Scientist: The target is the flagellar protein FlgN from the Terrabacteria group, and the binder is an 84-residue minibinder.

Target: MHMGSTAGQLRQILERELAIHRELLRLARSRHLLLKQGRFDEAADLAVLEAAYIVTLRELEARRRQLRHKTSTTVPDVATFTRQIATLVRGLGAVERANRTLWSERVLAPALAAIASASTSQAQARLN

Starting binder: MRKLLRLIEEFLELVKGVESTDDPEAVIRAVSAKWGEIQDGLDASFDAPPDDDDGDDYSSYYFAWKLLDVIQAEFRREFRRRRR

Predicted complex (target, then binder):
Amino acid sequence: MHMGSTAGQLRQILERELAIHRELLRLARSRHLLLKQGRFDEAADLAVLEAAYIVTLRELEARRRQLRHKTSTTVPDVATFTRQIATLVRGLGAVERANRTLWSERVLAPALAAIASASTSQAQARLN
Amino acid sequence: MRKLLRLIEEFLELVKGVESTDDPEAVIRAVSAKWGEIQDGLDASFDAPPDDDDGDDYSSYYFAWKLLDVIQAEFRREFRRRRR
């Protein structure tokens, strides 16, 4: 006997996945504000919470794949969940792109310039 | 995913080399170029989300993004330590 409805289990997994995608977008937006404010360590701290959500998402996706092998038919409302998730993914991508740009401009570029200056001064001292 | 992880590993190795190089300008160019390759790869993954037939999952793309956030944090900690 199959344990309960496979369609019902797939729907429950998709609901949890959708909730996680929403949380990831919320956290990415929070990081954007922190980066704009120059609060780089606080922005980095949110990555730990985001990683925990991603691990849970990976588990849900794996379970969804396993259940889909047991059915060949599309579950009702799956297309709606898929579209909502895709919309959130696109929004998350845009926010993450903006976050990477801020980090590059405010952290990476200045750090590389400082390293170049320190290395040049060191080489000049050796020649003197 | 495999490509992105390889790029991130290469980026980290280039950054480690900055302390021991006799040619810092070349290392900085290599670091900047590798960062650009990573950004291009991430942007491509955002523009081509997986579907059921591909077998790709969103968590794999997000995990690569979070590895990058970890690298950013470690880079910043190391840079702060050296600048003190």

What is the site like?

Colleague: It is a long helical surface, with hydrophobic patches among arginines and acidic residues. Every structure and binding outcome here is computed from modelled complexes, not measured.

Scientist: Binder Leu42 rests against target Arg100. What happens to binding with the mutation p.Leu42Ala?

Colleague: Predicted binding stays put. Alanine loses that contact while binder Phe46 picks up target Arg90, so the leucine seems dispensable. The starting design remains our reference, the best so far.

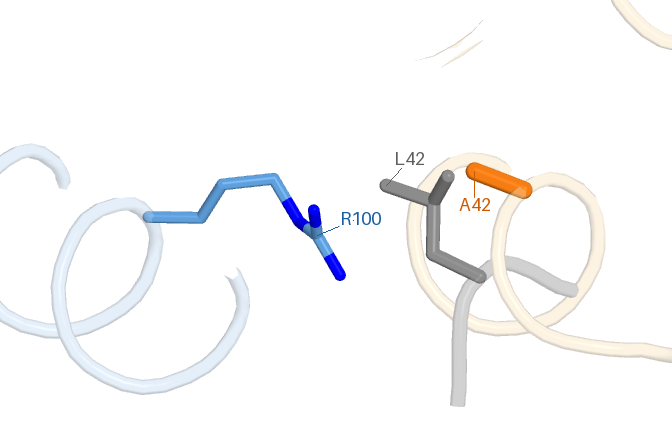
Binder p.Leu42Ala beside target Arg100, with the old side chain gray, the new one orange and target residues blue. Here and below, any dashes link polar atoms that lie close in one sampled model; the discussion ignores those that don't recur across predictions.

Scientist: Binder Tyr62 hydrogen-bonds to target His21 amid Leu24, Ile54, Leu57 and Leu92. Binder Arg76 touches target Phe40 and Val107 and pairs with Asp41. Will p.Tyr62Gln with p.Arg76Lys engage the target more strongly?

Colleague: No, less strongly, by prediction. Glutamine touches only target Ile54, and lysine keeps only the salt bridge. Lost hydrophobic packing at either position could be responsible.

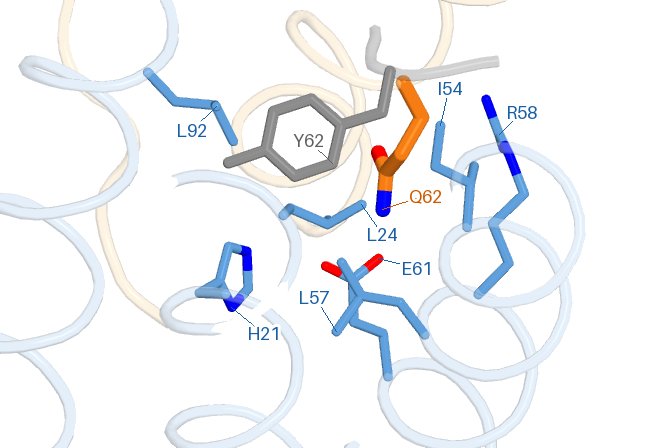
Binder p.Tyr62Gln near target His21, Ile54 and Leu57.

Scientist: In the binder's loop, Asp52 has no steady partner, while Asp57 pairs with target Arg65 beside Glu61. Would p.Asp52Ala with p.Asp57Asn bind better or worse than the reference?

Colleague: Neither; the prediction is about the same. Alanine grazes target Thr82, and asparagine grazes target Glu61. Losing the salt bridge may offset relief from charge repulsion.

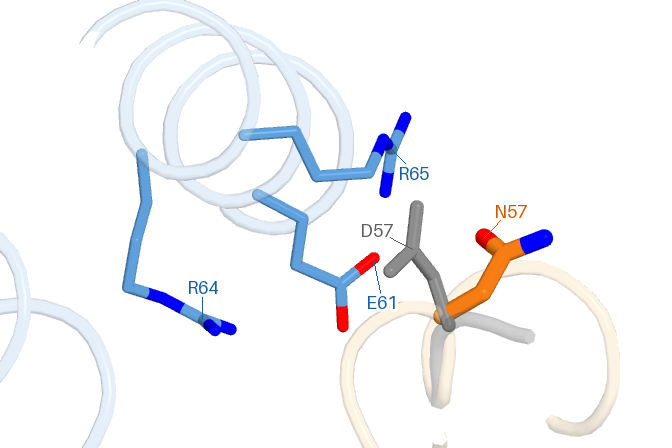
Binder p.Asp57Asn near target Glu61, Arg64 and Arg65.

Scientist: What happens with p.Asp22Glu, at a loop position without steady contacts, plus p.Arg76Met, which replaces the partner of target Asp41?

Colleague: Computed binding holds level. Glutamate finds no partner, and methionine keeps only target Val107, suggesting that this salt bridge is not essential.

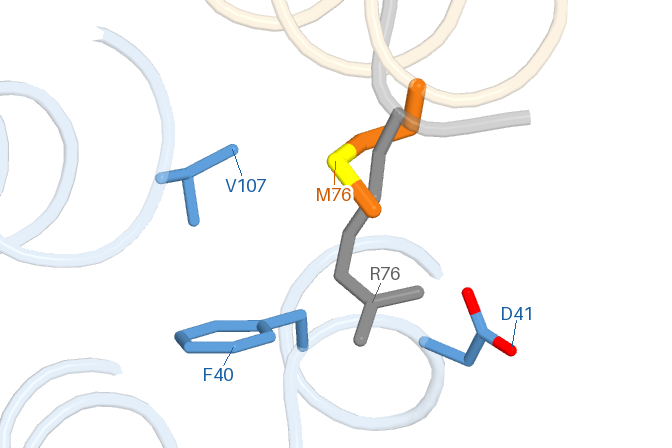
Binder p.Arg76Met near target Phe40, Asp41 and Val107.

Scientist: Binder Asp47 pairs with target Arg97. Will p.Asp47Gln, together with p.Arg76His beside target Asp41, strengthen engagement?

Colleague: Yes, predicted binding is stronger, and both mutations enter the reference. Both salt bridges disappear, but histidine retains target Phe40 and Val107, and binder Phe11 reaches target Leu108. A ring may suit that patch, though neither mutation can be credited alone.

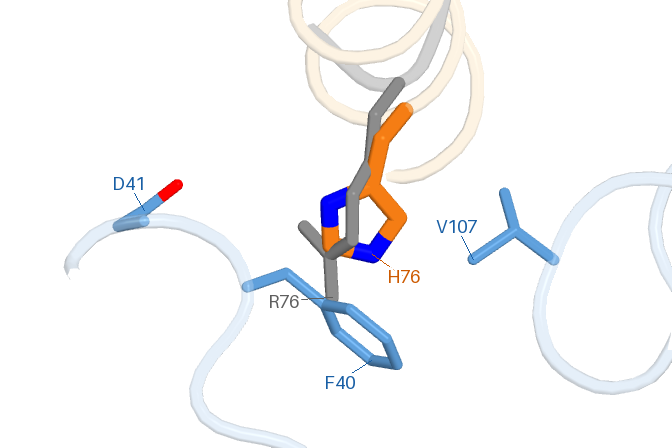
Binder p.Arg76His near target Phe40, Asp41 and Val107.

Scientist: Binder Ile28 touches target Leu112, and binder Tyr62 bonds to target His21. Would p.Ile28Phe with p.Tyr62Phe bind better or worse?

Colleague: Far worse, in the model. Binder Phe28 adds target Ala109. Binder Phe62 keeps its hydrophobic neighbours but cannot make the hydrogen bond, and binder Tyr58 loses target His21 and Glu61. The missing hydroxyl may matter, as may the extra bulk at 28.

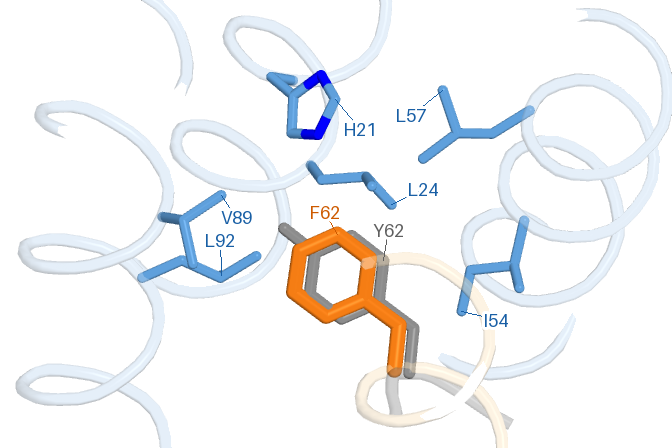
Binder p.Tyr62Phe near target His21, Leu24 and Leu92.

Scientist: Binder Val18 lies against target Ile115, and binder Asp57 sits near the like-charged target Glu61. What does p.Val18Asn with p.Asp57Met do?

Colleague: Predicted binding decreases. Methionine settles against target Glu61 and Arg65, but asparagine lets go of Ile115. Losing that hydrophobic contact plausibly outweighs any gain in the loop.

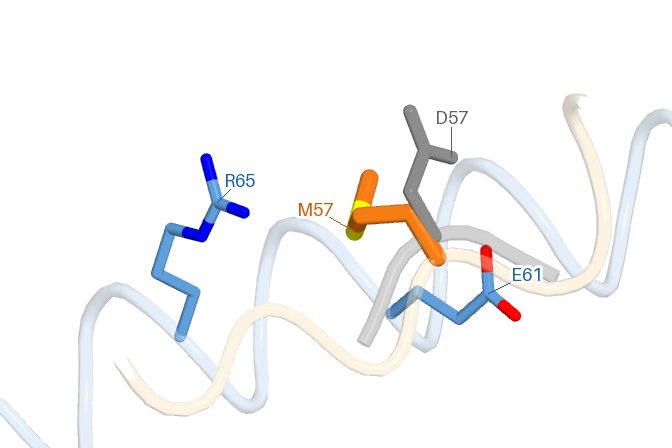
Binder p.Asp57Met near target Glu61 and Arg65.

Scientist: Binder Asp69 pairs with target Arg31 but lies near Glu50 and Glu96. Will p.Asp69His give a stronger hold?

Colleague: No, a weaker one is expected. Histidine touches target Ala47 and hydrogen-bonds to Glu50, but the salt bridge goes, as does binder Lys66's packing against that glutamate. The new contacts apparently fail to compensate.

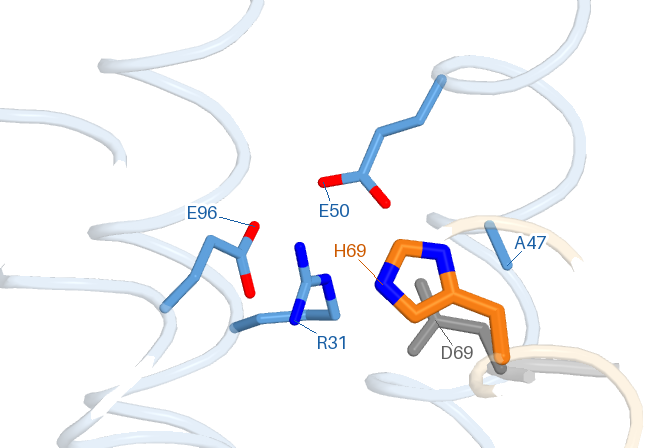
Binder p.Asp69His near target Arg31, Ala47, Glu50 and Glu96.

Scientist: Binder Phe75 nestles among target Trp103, Val107, Leu108 and Ala111. Would the p.Phe75Tyr variant bind better or worse?

Colleague: Worse than the reference, by prediction. Tyrosine loses target Val107, probably because this nonpolar patch accommodates a hydroxyl poorly.

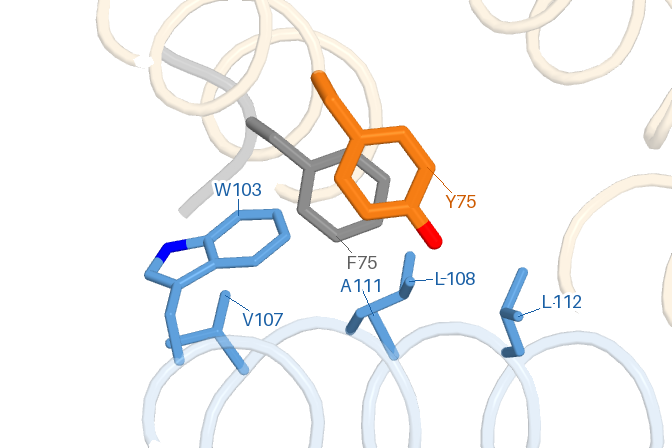
Binder p.Phe75Tyr near target Trp103, Val107 and Leu108.

Scientist: Binder Ser32 just brushes target Leu112. What happens with p.Ser32Arg plus p.Tyr62Leu, which replaces the ring beside target His21?

Colleague: Modelled binding falls sharply. Arginine only skims target Ala109, while leucine keeps just target Ile54 and Leu57. It probably underfills the pocket, and it cannot supply the hydrogen bond.

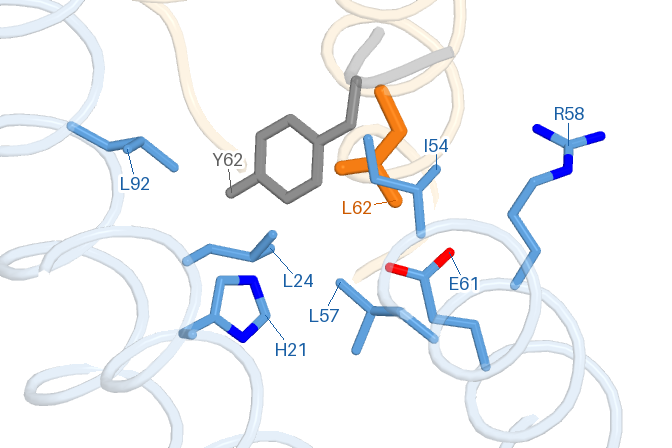
Binder p.Tyr62Leu near target His21, Ile54 and Leu57.

Scientist: Will p.Tyr62Leu alone, in that same pocket, engage more strongly than the reference?

Colleague: No, less strongly, the model says. Leucine touches only target Ile54, and binder Tyr58 again loses target His21. This isolates the value of Tyr62 and suggests that p.Ser32Arg added to the previous, larger drop.

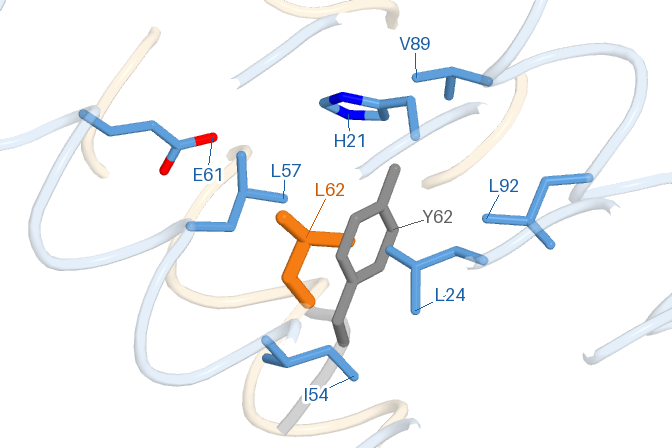
Binder p.Tyr62Leu near target His21, Ile54 and Val89.

Scientist: Binder Leu68 grazes target Arg100, and binder Gln72 leans on target Trp103. Is p.Leu68Ala with p.Gln72Asn better or worse?

Colleague: Far worse in predicted binding. Alanine makes no steady contact, yet asparagine still reaches target Trp103, and binder Trp35 loses target Ser104. These small changes don't explain so large a drop.

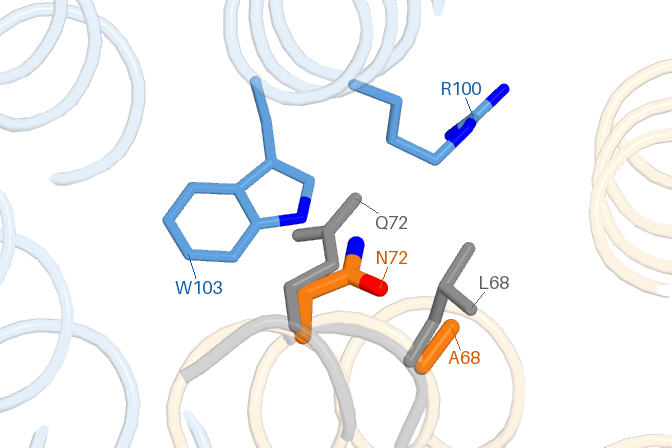
Binder p.Gln72Asn and p.Leu68Ala near target Arg100 and Trp103.

Scientist: Suppose p.Ile28Leu, facing target Leu112, accompanies p.Phe75Tyr in the patch around target Trp103. What happens?

Colleague: Computed binding decreases. Leucine keeps target Leu112 and adds Ala113, but tyrosine loses target Trp103 and Val107. That fits the result for p.Phe75Tyr alone.

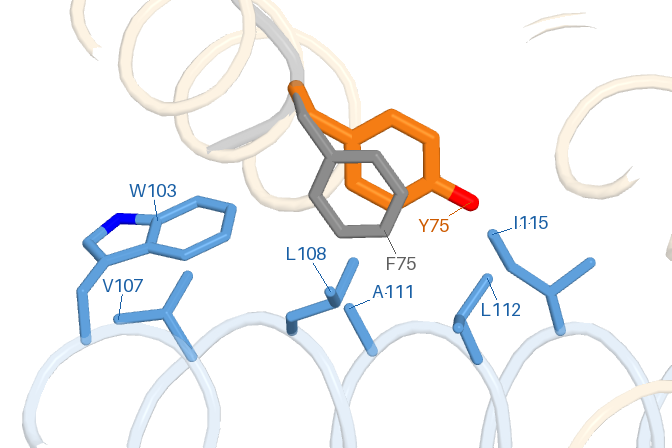
Binder p.Phe75Tyr near target Trp103, Val107 and Ala111.

Scientist: Binder Trp35 touches target Trp103, Ser104 and Leu108, while binder Tyr58 touches target His21, Ile85 and Val89. Will p.Trp35Tyr with p.Tyr58Phe engage more strongly?

Colleague: Yes, according to the prediction, and both join the reference. Tyrosine keeps tryptophan's partners, adds target Arg100 and hydrogen-bonds to its backbone. Phenylalanine drops target His21 but retains Ile85, Val89 and a backbone bond to Glu61. The new hydrogen bond may help, though the two effects cannot be separated.

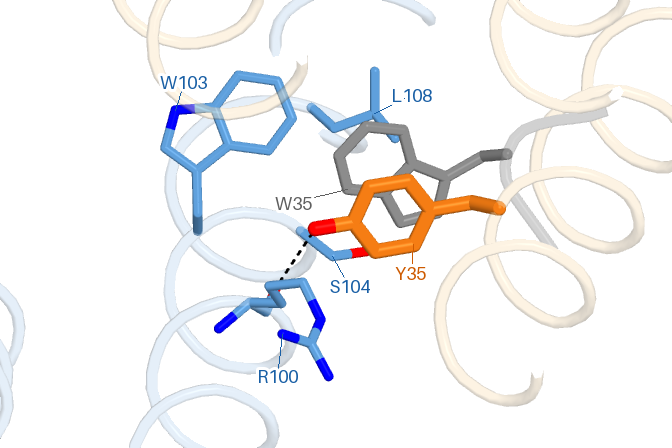
Binder p.Trp35Tyr near target Arg100, Trp103, Ser104 and Leu108.

Scientist: Binder Phe46 covers target Val89, Leu92 and Gly93, and binder Arg82 skims target Ile115. Would p.Phe46Trp with p.Arg82Phe bind better or worse?

Colleague: Far worse, as modelled. Phenylalanine rests on target Ile115. Tryptophan bonds to target Val89's backbone but loses Leu92, while binder Trp65 loses target Ile54 and its hydrogen bond to Glu96. The larger ring at 46 may disturb nearby packing, but either mutation could contribute.

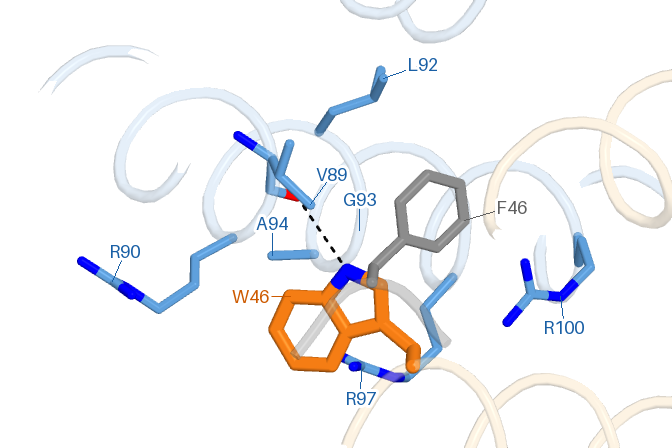
Binder p.Phe46Trp near target Val89, Leu92 and Gly93.

Scientist: Binder Gln39 touches target Arg97 and hydrogen-bonds to Arg100 and Thr101. What happens with p.Gln39Asp?

Colleague: Predicted binding increases, making this variant the reference. Aspartate forms salt bridges with both target arginines, although binder Asp43 gives up its bridge to Arg100. A negative charge seems well placed between these positive side chains.

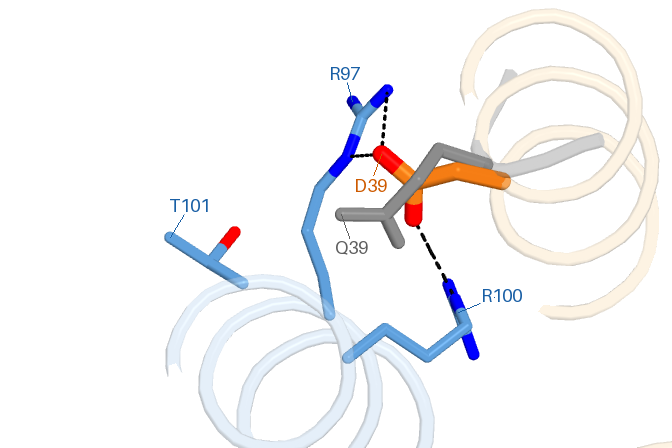
Binder p.Gln39Asp near target Arg97, Arg100 and Thr101.

Scientist: Binder Leu42 touches target Arg100. Binder Ser59 touches target Leu57 and hydrogen-bonds to Arg58 and Glu61. Will p.Leu42Phe with p.Ser59Ile engage more strongly?

Colleague: No, predicted binding is far weaker. The model cannot place this binder reliably, so its contacts are unknown. Isoleucine lacks serine's hydroxyl and both mutations add bulk, but those explanations are tentative.

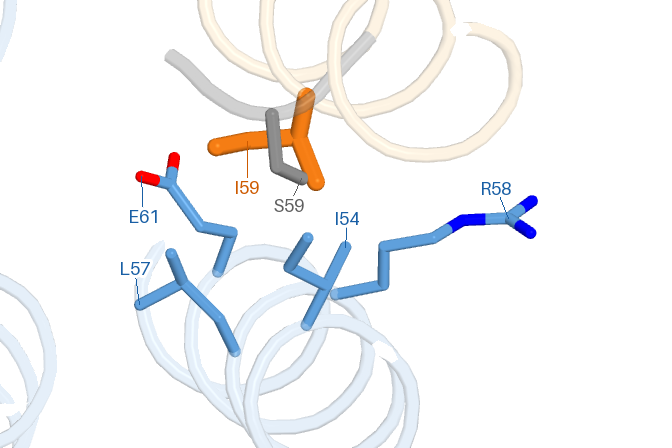
Binder p.Ser59Ile with target Leu57, Arg58 and Glu61.

Scientist: Which design is best overall?

Colleague: The one carrying p.Trp35Tyr, p.Gln39Asp, p.Asp47Gln, p.Tyr58Phe and p.Arg76His. It is predicted to bind far better than the start, with a confidently modelled interface.

Final binder: MRKLLRLIEEFLELVKGVESTDDPEAVIRAVSAKYGEIDDGLDASFQAPPDDDDGDDFSSYYFAWKLLDVIQAEFHREFRRRRR

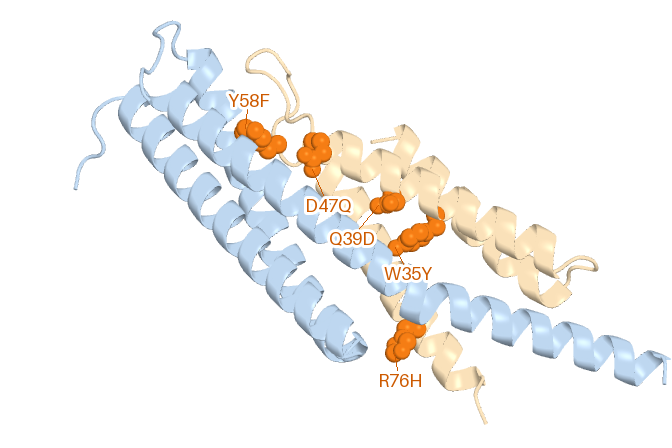
The final complex, with the target pale blue, the binder pale orange and side chains that differ from the start as orange spheres.

Scientist: So what does this target want from a binder?

Colleague: The predictions most clearly favor tyrosine at 62, filling a hydrophobic pocket and bonding to target His21; phenylalanine at 75, against the nonpolar patch around target Val107; and aspartate at 39, between target Arg97 and Arg100. They also prefer aspartate to histidine at 69.

Paired mutations give less direct support for binder Tyr35 with Phe58, and Gln47 with His76, and for keeping hydrophobic Val18 and Phe46, small polar Ser59, and Leu68 with Gln72. The predictions argue against removing the hydroxyl or ring at 62, adding a hydroxyl at 75, shortening 68 and 72 together, or enlarging 42 and 59 together.